The target is a DUF4406 domain-containing protein from Mucilaginibacter, possibly just one domain of it. Its site combines a helical surface with neighbouring loops, and the binder is an antibody Fv.

Target sequence: MITEIQNIAARLAENTQDKPVIYVAGKVTGMDYSEAYNNFKVKQIELEEKGYFVLNPCDLVASDLNNWKREMRVALVALVCARYLALLPNWYLSPGAKLERSLAMILGISIIAD

Starting Fv: VH: QVQLQESGPGLVAPSQSLSITCTVSGFSLTSYGVNWVRQPPGKGLEWLGMIYIAGITQYNSALKSRLSISKDNSKSQVFLKMNSLHTDDTARYYCARDKVGYMDYWGQGTTLTVSS VL: DIVLTQSPASLSASVGETVTITCRASGNVGNLLAWYQQKQGKSPQLLVYYANKLADGVPSRFSGSGSGTQYSLKINSLQPDDFGSYYCQHFKRSPLTFGGGTKLEIK

Co-folded model of the target and the binder:
């Protein structure tokens, strides 16, 4: 867990141009991993083209499908570092993405939908 | 300048194990995943597997029981291990940088011959 | 596994001709398809990604098209440097697979 938190901090340090930080949420569990990964990376590229600095949980959280609670705790650390939340179209099928959306609403993290 | 370079043993006996190293430069293994692809002489390309940025691995279904992919980010190295070699494993082995499921940069490849 | 079937398996054409290579997927891969060129004795090189987007440095005489299960790579005004093998590859889901290849021989 410390290593993943250090990776989040290292990623944030790459934002040397002070671009608005956006976190991407969507379904991973129950999908083919390469399909889920592609959904997040395509969205990341789109958001980067729009001038955002993207936090992509697929690259920041070591995936261990047997430890969803630990992975979610690390993902939430990345979320709270963001100013914006982008939701993938399948977010409503994911308990984790629903939690991230609810937390964003409570914390005043601005939600960007398609 | 993005580069990938494979290095391996060249010649290995049947039933032995293969270890091939992909050394990358011009990009970080913390920013890109890496695919492994092989090509038997005179034949097409066969995807073997890949390792993602976060360390998740995926493998060709037919070869999964014999393959292991790992990496060392600090050394800029990705490792392919294959057990229980057959003569049919004779091929040129490539590593290639993963973009988003497609491979934008390839190494030169290293030839493995499995022969007694 | 999604199987990619390329046709033709081999093809001969003259410089200046236009050729089309096809790739058929056994299941829907959407736009998650790439094309690679492999010249004799060389590594593969990316030509097209997302079915129709040219990779950096690829001449505009190359174009990709298609969606769903049917895809084409078109080479306009064929040049001597274009001979070699061409492969489609999907990245819809694991495992990733390549087509069987198309060998393009210049007359």
């Amino acid at each position: 867990m410390i290593t993943e938190i250090q990776n989040i901090a290292a990623r944030l340090a790459e934002n040397t141009q002070d671009k608005p930080v956006i976190y991407v949420a969507g379904k991973v569990t129950g999908m083919d991993y390469s399909e889920a990964y592609n959904n997040f990376k395509v969205k990341q590229i789109e958001l980067e083209e729009k001038g955002y600095f993207v936090l992509n949980p697929c690259d920041l959280v070591a995936s261990d499908l047997n430890n969803w609670k630990r992975e979610m705790r690390v993902a939430l650390v990345a979320l709270v570092c963001a100013r914006y939340l982008a939701l993938l179209p399948n977010w409503y099928l994911s308990p984790g993405a629903k939690l991230e959306r609810s937390l964003a609403m409570i914390l005043g993290i601005s939600i960007i939908a398609d | 300048q993005v580069q990938l370079q494979e290095s391996g043993p060249g010649l290995v006996a049947p039933s032995q194990s293969l270890s091939i190293t992909c050394t990358v430069s011009g990009f970080s293994l913390t920013s890109y995943g890496v695919n492994w692809v092989r090509q038997p002489p005179g034949k097409g390309l066969e995807w073997l597997g890949m390792i993602y940025i976060a360390g998740i691995t995926q493998y060709n279904s037919a070869l999964k029981s014999r393959l292991s992919i790992s990496k060392d980010n600090s050394k800029s190295q990705v490792f392919l291990k294959m057990n229980s070699l057959h003569t049919d494993d004779t091929a040129r082995y490539y590593c290639a940088r993963d973009k988003v499921g497609y491979m934008d940069y390839w190494g030169q490849g290293t030839t493995l011959t499995v022969s007694s | 596994d999604i199987v990619l079937t390329q046709s033709p398996a081999s093809l001969s054409a003259s410089v200046g001709e236009t050729v089309t290579i096809t790739c058929r997927a056994s299941g829907n891969v959407g736009n998650l398809l790439a094309w690679y060129q492999q010249k004799q004795g060389k590594s593969p090189q990316l030509l097209v990604y997302y079915a129709n987007k040219l990779a950096d440095g690829v001449p505009s005489r190359f174009s990709g098209s298609g969606s769903g299960t049917q895809y084409s790579l078109k080479i306009n005004s064929l040049q001597p440097d274009d001979f070699g093998s061409y492969y489609c590859q999907h990245f819809k889901r694991s495992p990733l697979t390549f087509g069987g290849g198309t060998k393009l021989e210049i007359k």

Every structure and every effect on binding here comes from computer modelling, with nothing measured. Numbering runs sequentially along each chain. Substitutions and residues marked VH or VL are the binder's; all other residues are the target's.

What do VH I53L and VL S94R do to the starting design? VH Ile53 rests against Asp59, and VL Ser94 shares a backbone hydrogen bond with Asp32.

Prediction: The mutant ranks far worse. It has no dependable modelled placement, so contacts cannot explain the loss.

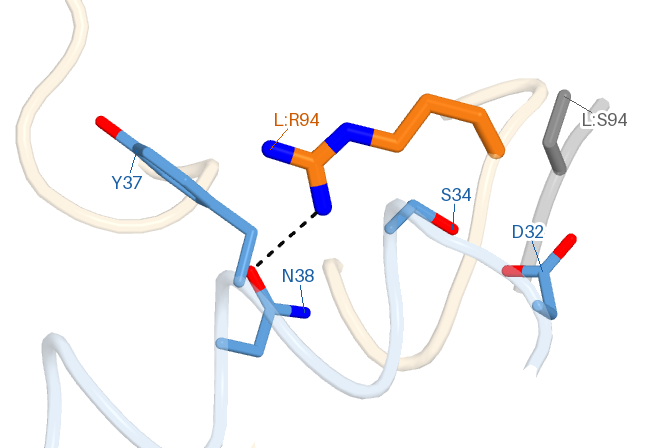
VL S94R near Asp32 and Ser34, with the old side chain gray, the new one orange and target residues blue. Throughout, dashed lines are the polar contacts of just the one model drawn; a bond that most other predictions lack is treated as absent in the text.

How do VH Y52H, A54L and I56L fare together? In CDR-H2, VH Tyr52 lies against Tyr33 and Tyr37, VH Ala54 against Asp59, and VH Ile56 against Tyr33 and Ser63.

Prediction: The combination is expected to be severely damaging. Its docking is uncertain, and no single substitution can be blamed.

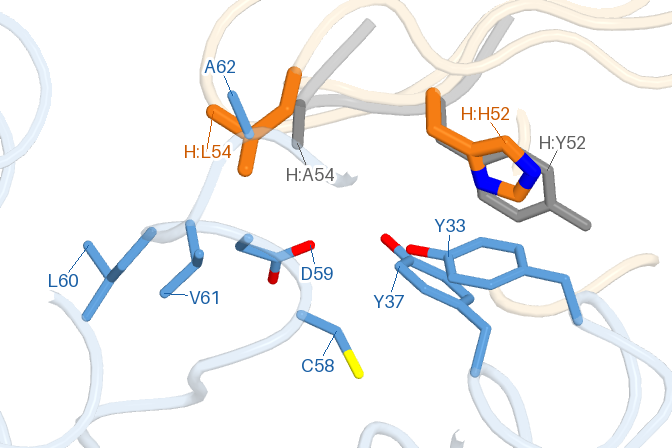
VH A54L and Y52H, overlaid on the earlier pose, near Tyr33, Tyr37 and Asp59.

What about VH G101A with VL R93S and S94I? VH Gly101 grazes Asn38, while VL Arg93 and VL Ser94 both meet Asp32.

Prediction: This mutant underperforms in silico. With no reliable arrangement to inspect, the cause stays open.

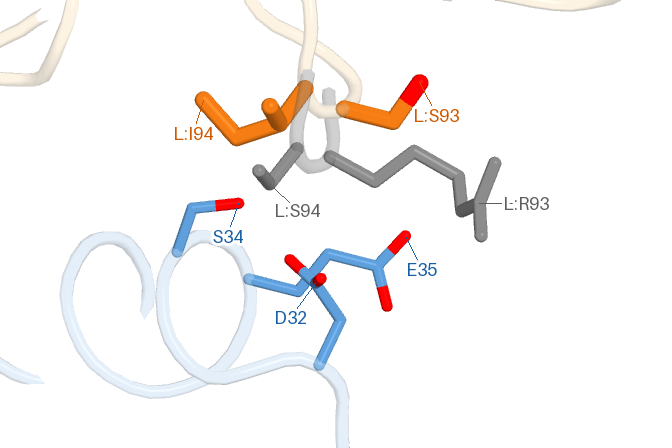
VL S94I and R93S near Asp32, Ser34 and Glu35.

What follows from VH I53N and A54F? Both original side chains contact Asp59.

Prediction: The modelled interaction gets much weaker. The complex is too uncertain to read, though phenylalanine may need more room than the site offers.

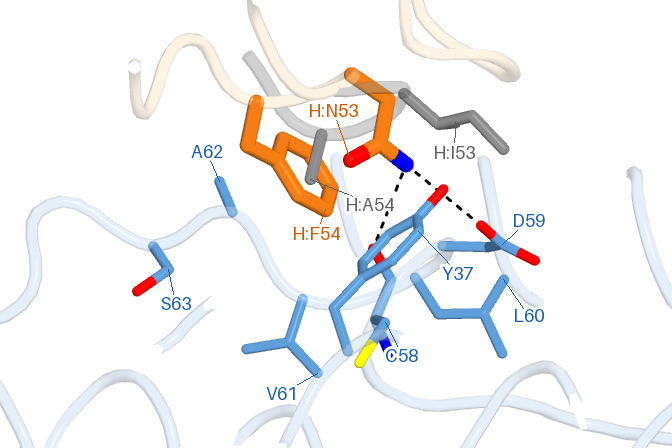
VH A54F and I53N near Tyr37 and the Cys58–Ser63 stretch.

How do VH S31R and I56V compare? VH Ser31, in CDR-H1, has no lasting partner, and VH Ile56 touches Tyr33 and Ser63.

Prediction: The mutant ranks far better and becomes the running best, carrying both substitutions forward. VH Arg31 forms a salt bridge with Glu14, despite the like charge of nearby Arg11. VH Val56 keeps both contacts and adds Ala62. The new ion pair plausibly helps, but neither change is tested alone.

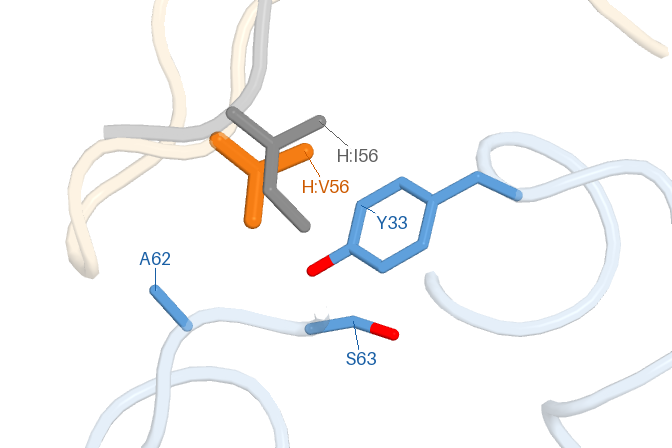
VH I56V beside Tyr33, Ala62 and Ser63.

What is the effect of VH Y52V alone? In the running best, VH Tyr52 lies against Tyr33 and Tyr37 and hydrogen-bonds to Ser34.

Prediction: It is expected to weaken binding greatly. No trustworthy placement emerges, but a short, branched side chain probably cannot replace a ring spanning two target tyrosines.

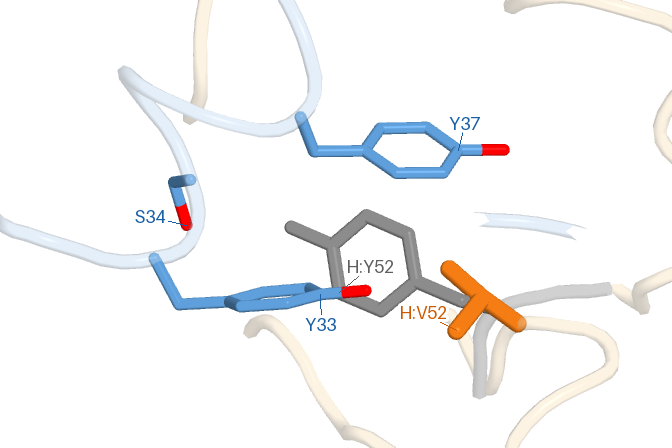
VH Y52V beside Tyr33, Ser34 and Tyr37.

And VL K92Y? VL Lys92, in CDR-L3, forms a salt bridge with Glu35.

Prediction: This mutant ranks far below the running best. The tyrosine only brushes Glu35 and Asn38, and having no positive charge, it likely cannot make up for the lost ion pair.

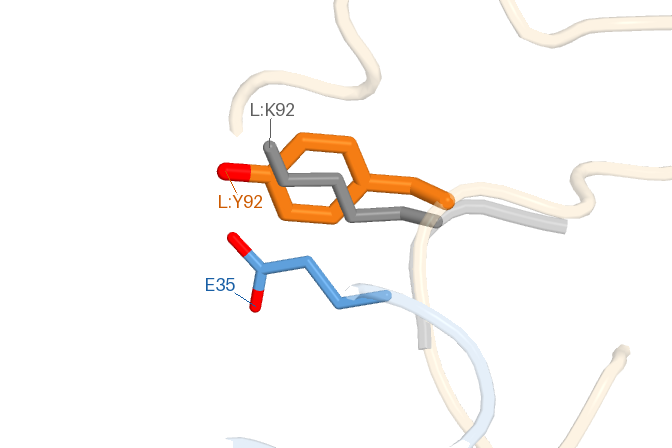
VL K92Y beside Glu35.

What happens with VH V56E and G101L? VH Val56 contacts Tyr33, Ala62 and Ser63, while VH Gly101 skims Asn38.

Prediction: The modelled interaction gets weaker. VH Glu56 retains only Tyr33, VH Leu101 meets Tyr37, and VH Val100 loses Asn38. A carboxylate beside an aromatic ring, or a greasy side chain near a polar amide, could be responsible.

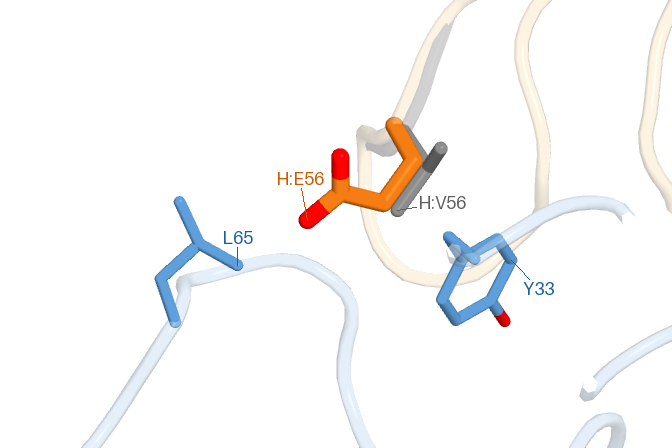
VH V56E near Tyr33 and Leu65, with the earlier binder overlaid on the new pose.

Where does VH A54K leave the design? VH Ala54 sits against Asp59 and Ala62.

Prediction: It underperforms by a wide margin in silico, and the Fv finds no convincing position. Although lysine could in principle pair with Asp59, the result suggests too little space for a long side chain.

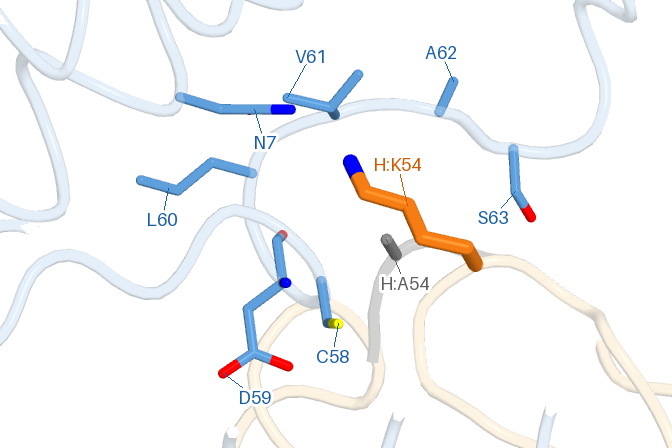
VH A54K near Asn7 and the Cys58–Ser63 stretch.

How does VL K92I fare? It replaces the lysine paired with Glu35.

Prediction: The substitution is expected to be damaging. Isoleucine makes only glancing contact with Glu35. Both an aromatic and an aliphatic replacement fall short, which points to charge as the useful feature.

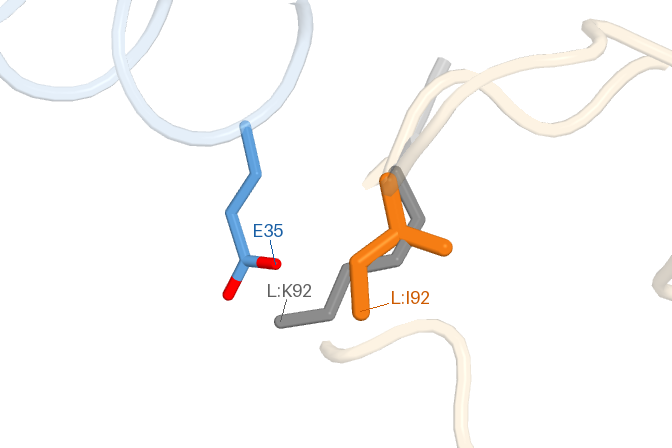
VL K92I beside Glu35.

What do VH Y52F and V100S bring? VH Tyr52 contacts Tyr33 and Tyr37 and bonds to Ser34; VH Val100, in CDR-H3, touches Asn38 and Lys41.

Prediction: The pair is tolerated in silico, ranking about level, and the running best stays. VH Phe52 touches all three partners without the hydrogen bond, and VH Ser100 keeps only Lys41. The ring at VH 52 seems to matter more than its hydroxyl.

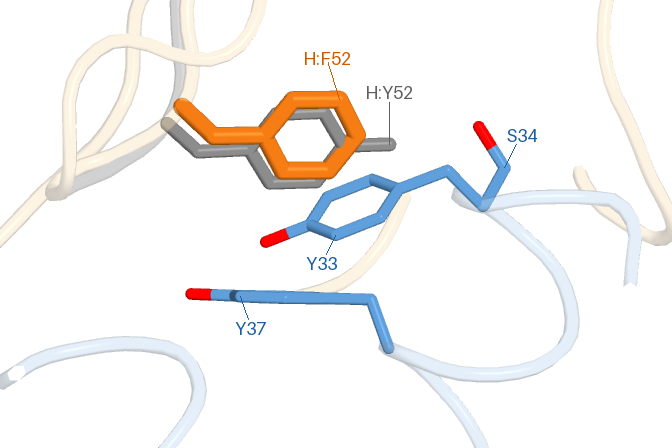
VH Y52F beside Tyr33, Ser34 and Tyr37.

What comes of VH I53L, A54V and V100L? VH Ile53 touches Asp59, VH Ala54 touches Asp59 and Ala62, and VH Val100 meets Asn38 and Lys41.

Prediction: The mutant ranks far worse. VH Leu53 keeps Asp59, VH Val54 adds Val61, and VH Leu100 trades Asn38 for Ile45. These contacts do not explain the drop, though crowding at VH 54 would fit the other enlargements there.

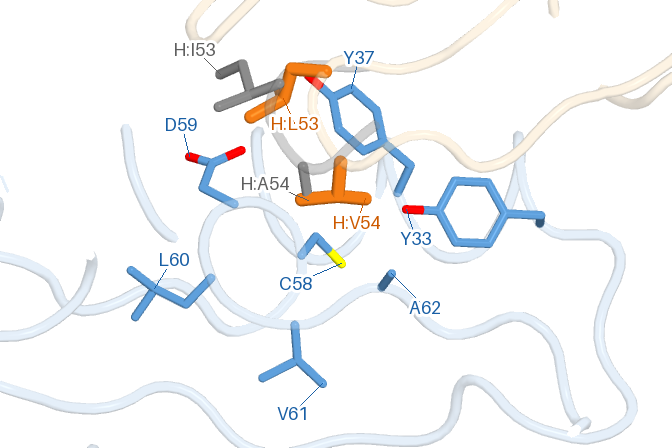
VH A54V and I53L near Tyr37, Asp59, Val61 and Ala62.

What does VH V56M change? VH Val56 lies against Tyr33, Ala62 and Ser63.

Prediction: The ranking is essentially unchanged, and valine stays. Methionine keeps Tyr33 and Ser63 but not Ala62, suggesting some latitude in nonpolar shape here.

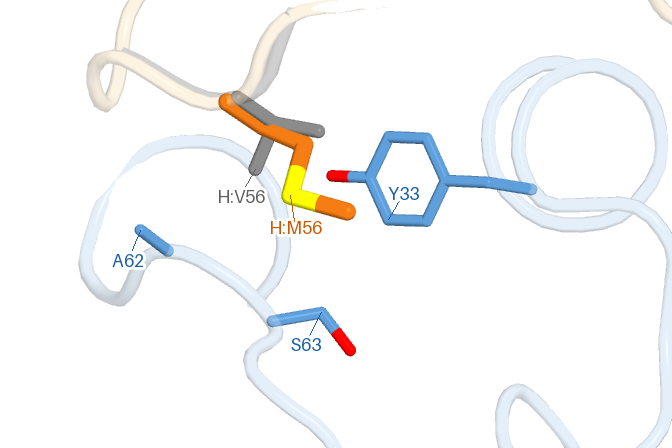
VH V56M beside Tyr33, Ala62 and Ser63.

How about VH I53A with VL S94M and L96G? VH Ile53 contacts Asp59, VL Ser94 has its backbone bond to Asp32, and VL Leu96 has no regular partner.

Prediction: The set is expected to weaken binding. VH Ala53 still reaches Asp59, VL Gly96 has no steady partner either, and VH Arg31 gains a backbone hydrogen bond with Lys41. VL Met94 touches Ser34, and the backbone bond moves there. VL Arg93 loses Asp32, and VH Tyr52 loses its Ser34 bond. Releasing Asp32 may be part of the cost.

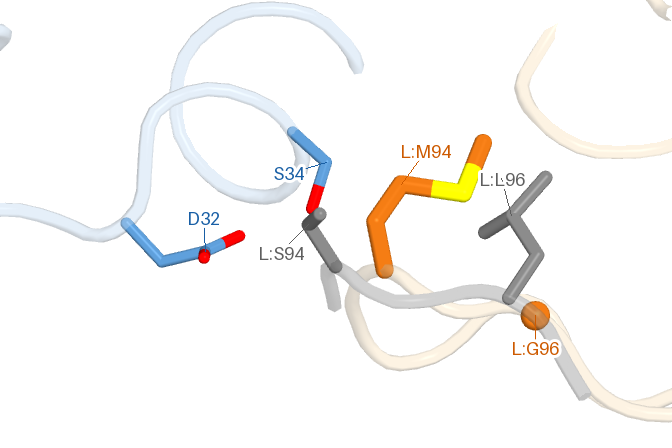
VL S94M and L96G near Asp32 and Ser34.

What results from VH I53V and G101S with VL L32F? VH Ile53 touches Asp59, VH Gly101 hardly reaches Asn38, and VL Leu32, in CDR-L1, has no consistent contact.

Prediction: The mutant outperforms the running best in silico and replaces it. VH Val53 keeps Asp59, VH Ser101 hydrogen-bonds to Asn38, and VL Phe32 covers Asn38 and Val42. Elsewhere, VH Ala54 swaps Asp59 for a backbone-to-backbone bond with Ser63, VL Tyr50 reaches Ile45, VL Lys92 gains a backbone bond with Asn38, and VH Val100 loses Asn38. Closer engagement of Asn38 may explain the gain, but credit cannot be divided.

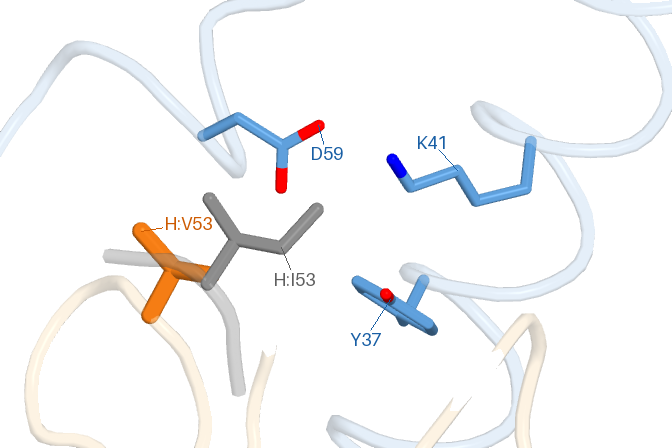
VH I53V near Tyr37, Lys41 and Asp59.

What does VH S101N do? VH Ser101 hydrogen-bonds to Asn38.

Prediction: The modelled interaction gets stronger, making this the running best. The asparagine bonds to both Asn38 and the Ser34 backbone, while VH Val100 gains Tyr37 and VL Tyr50 loses Ile45. The longer amide, both donor and acceptor, probably helps by bridging two partners.

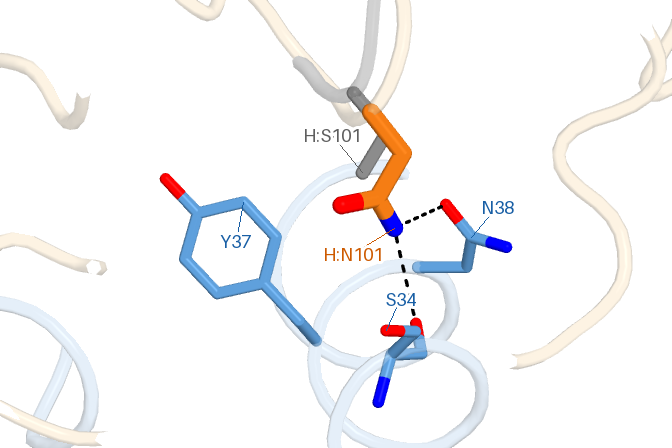
VH S101N beside Ser34, Tyr37 and Asn38.

The overall best carries VH S31R, I53V, I56V and G101N with VL L32F. It ranks far better than the start, with a confidently modelled interface.

Final Fv: VH: QVQLQESGPGLVAPSQSLSITCTVSGFSLTRYGVNWVRQPPGKGLEWLGMIYVAGVTQYNSALKSRLSISKDNSKSQVFLKMNSLHTDDTARYYCARDKVNYMDYWGQGTTLTVSS VL: DIVLTQSPASLSASVGETVTITCRASGNVGNFLAWYQQKQGKSPQLLVYYANKLADGVPSRFSGSGSGTQYSLKINSLQPDDFGSYYCQHFKRSPLTFGGGTKLEIK

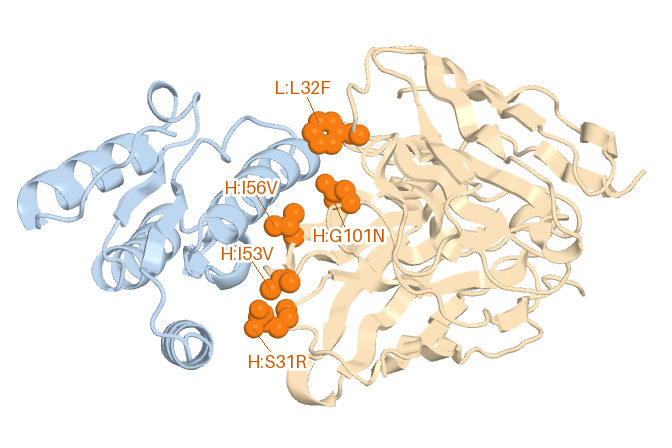
The final complex, with the target pale blue, the binder pale orange and side chains that differ from the start as orange spheres.

For this target, the predictions favor an aromatic ring at VH 52 against Tyr33 and Tyr37, a positive charge at VL 92 for Glu35, and a hydrogen-bonding side chain at VH 101 for Asn38 and Ser34, with asparagine ahead of serine. VH 54 does best as a small alanine, and VH 56 accepts valine or methionine. Arginine at VH 31 for Glu14, valine at VH 53 by Asp59 and phenylalanine at VL 32 over Asn38 and Val42 are supported only in combination.

The predictions argue against enlarging VH 54, losing the ring at VH 52 or removing the charge at VL 92. More tentatively, they favor keeping VL Arg93 and VL Ser94 beside Asp32, and avoiding an acid at VH 56 or a nonpolar side chain at VH 101.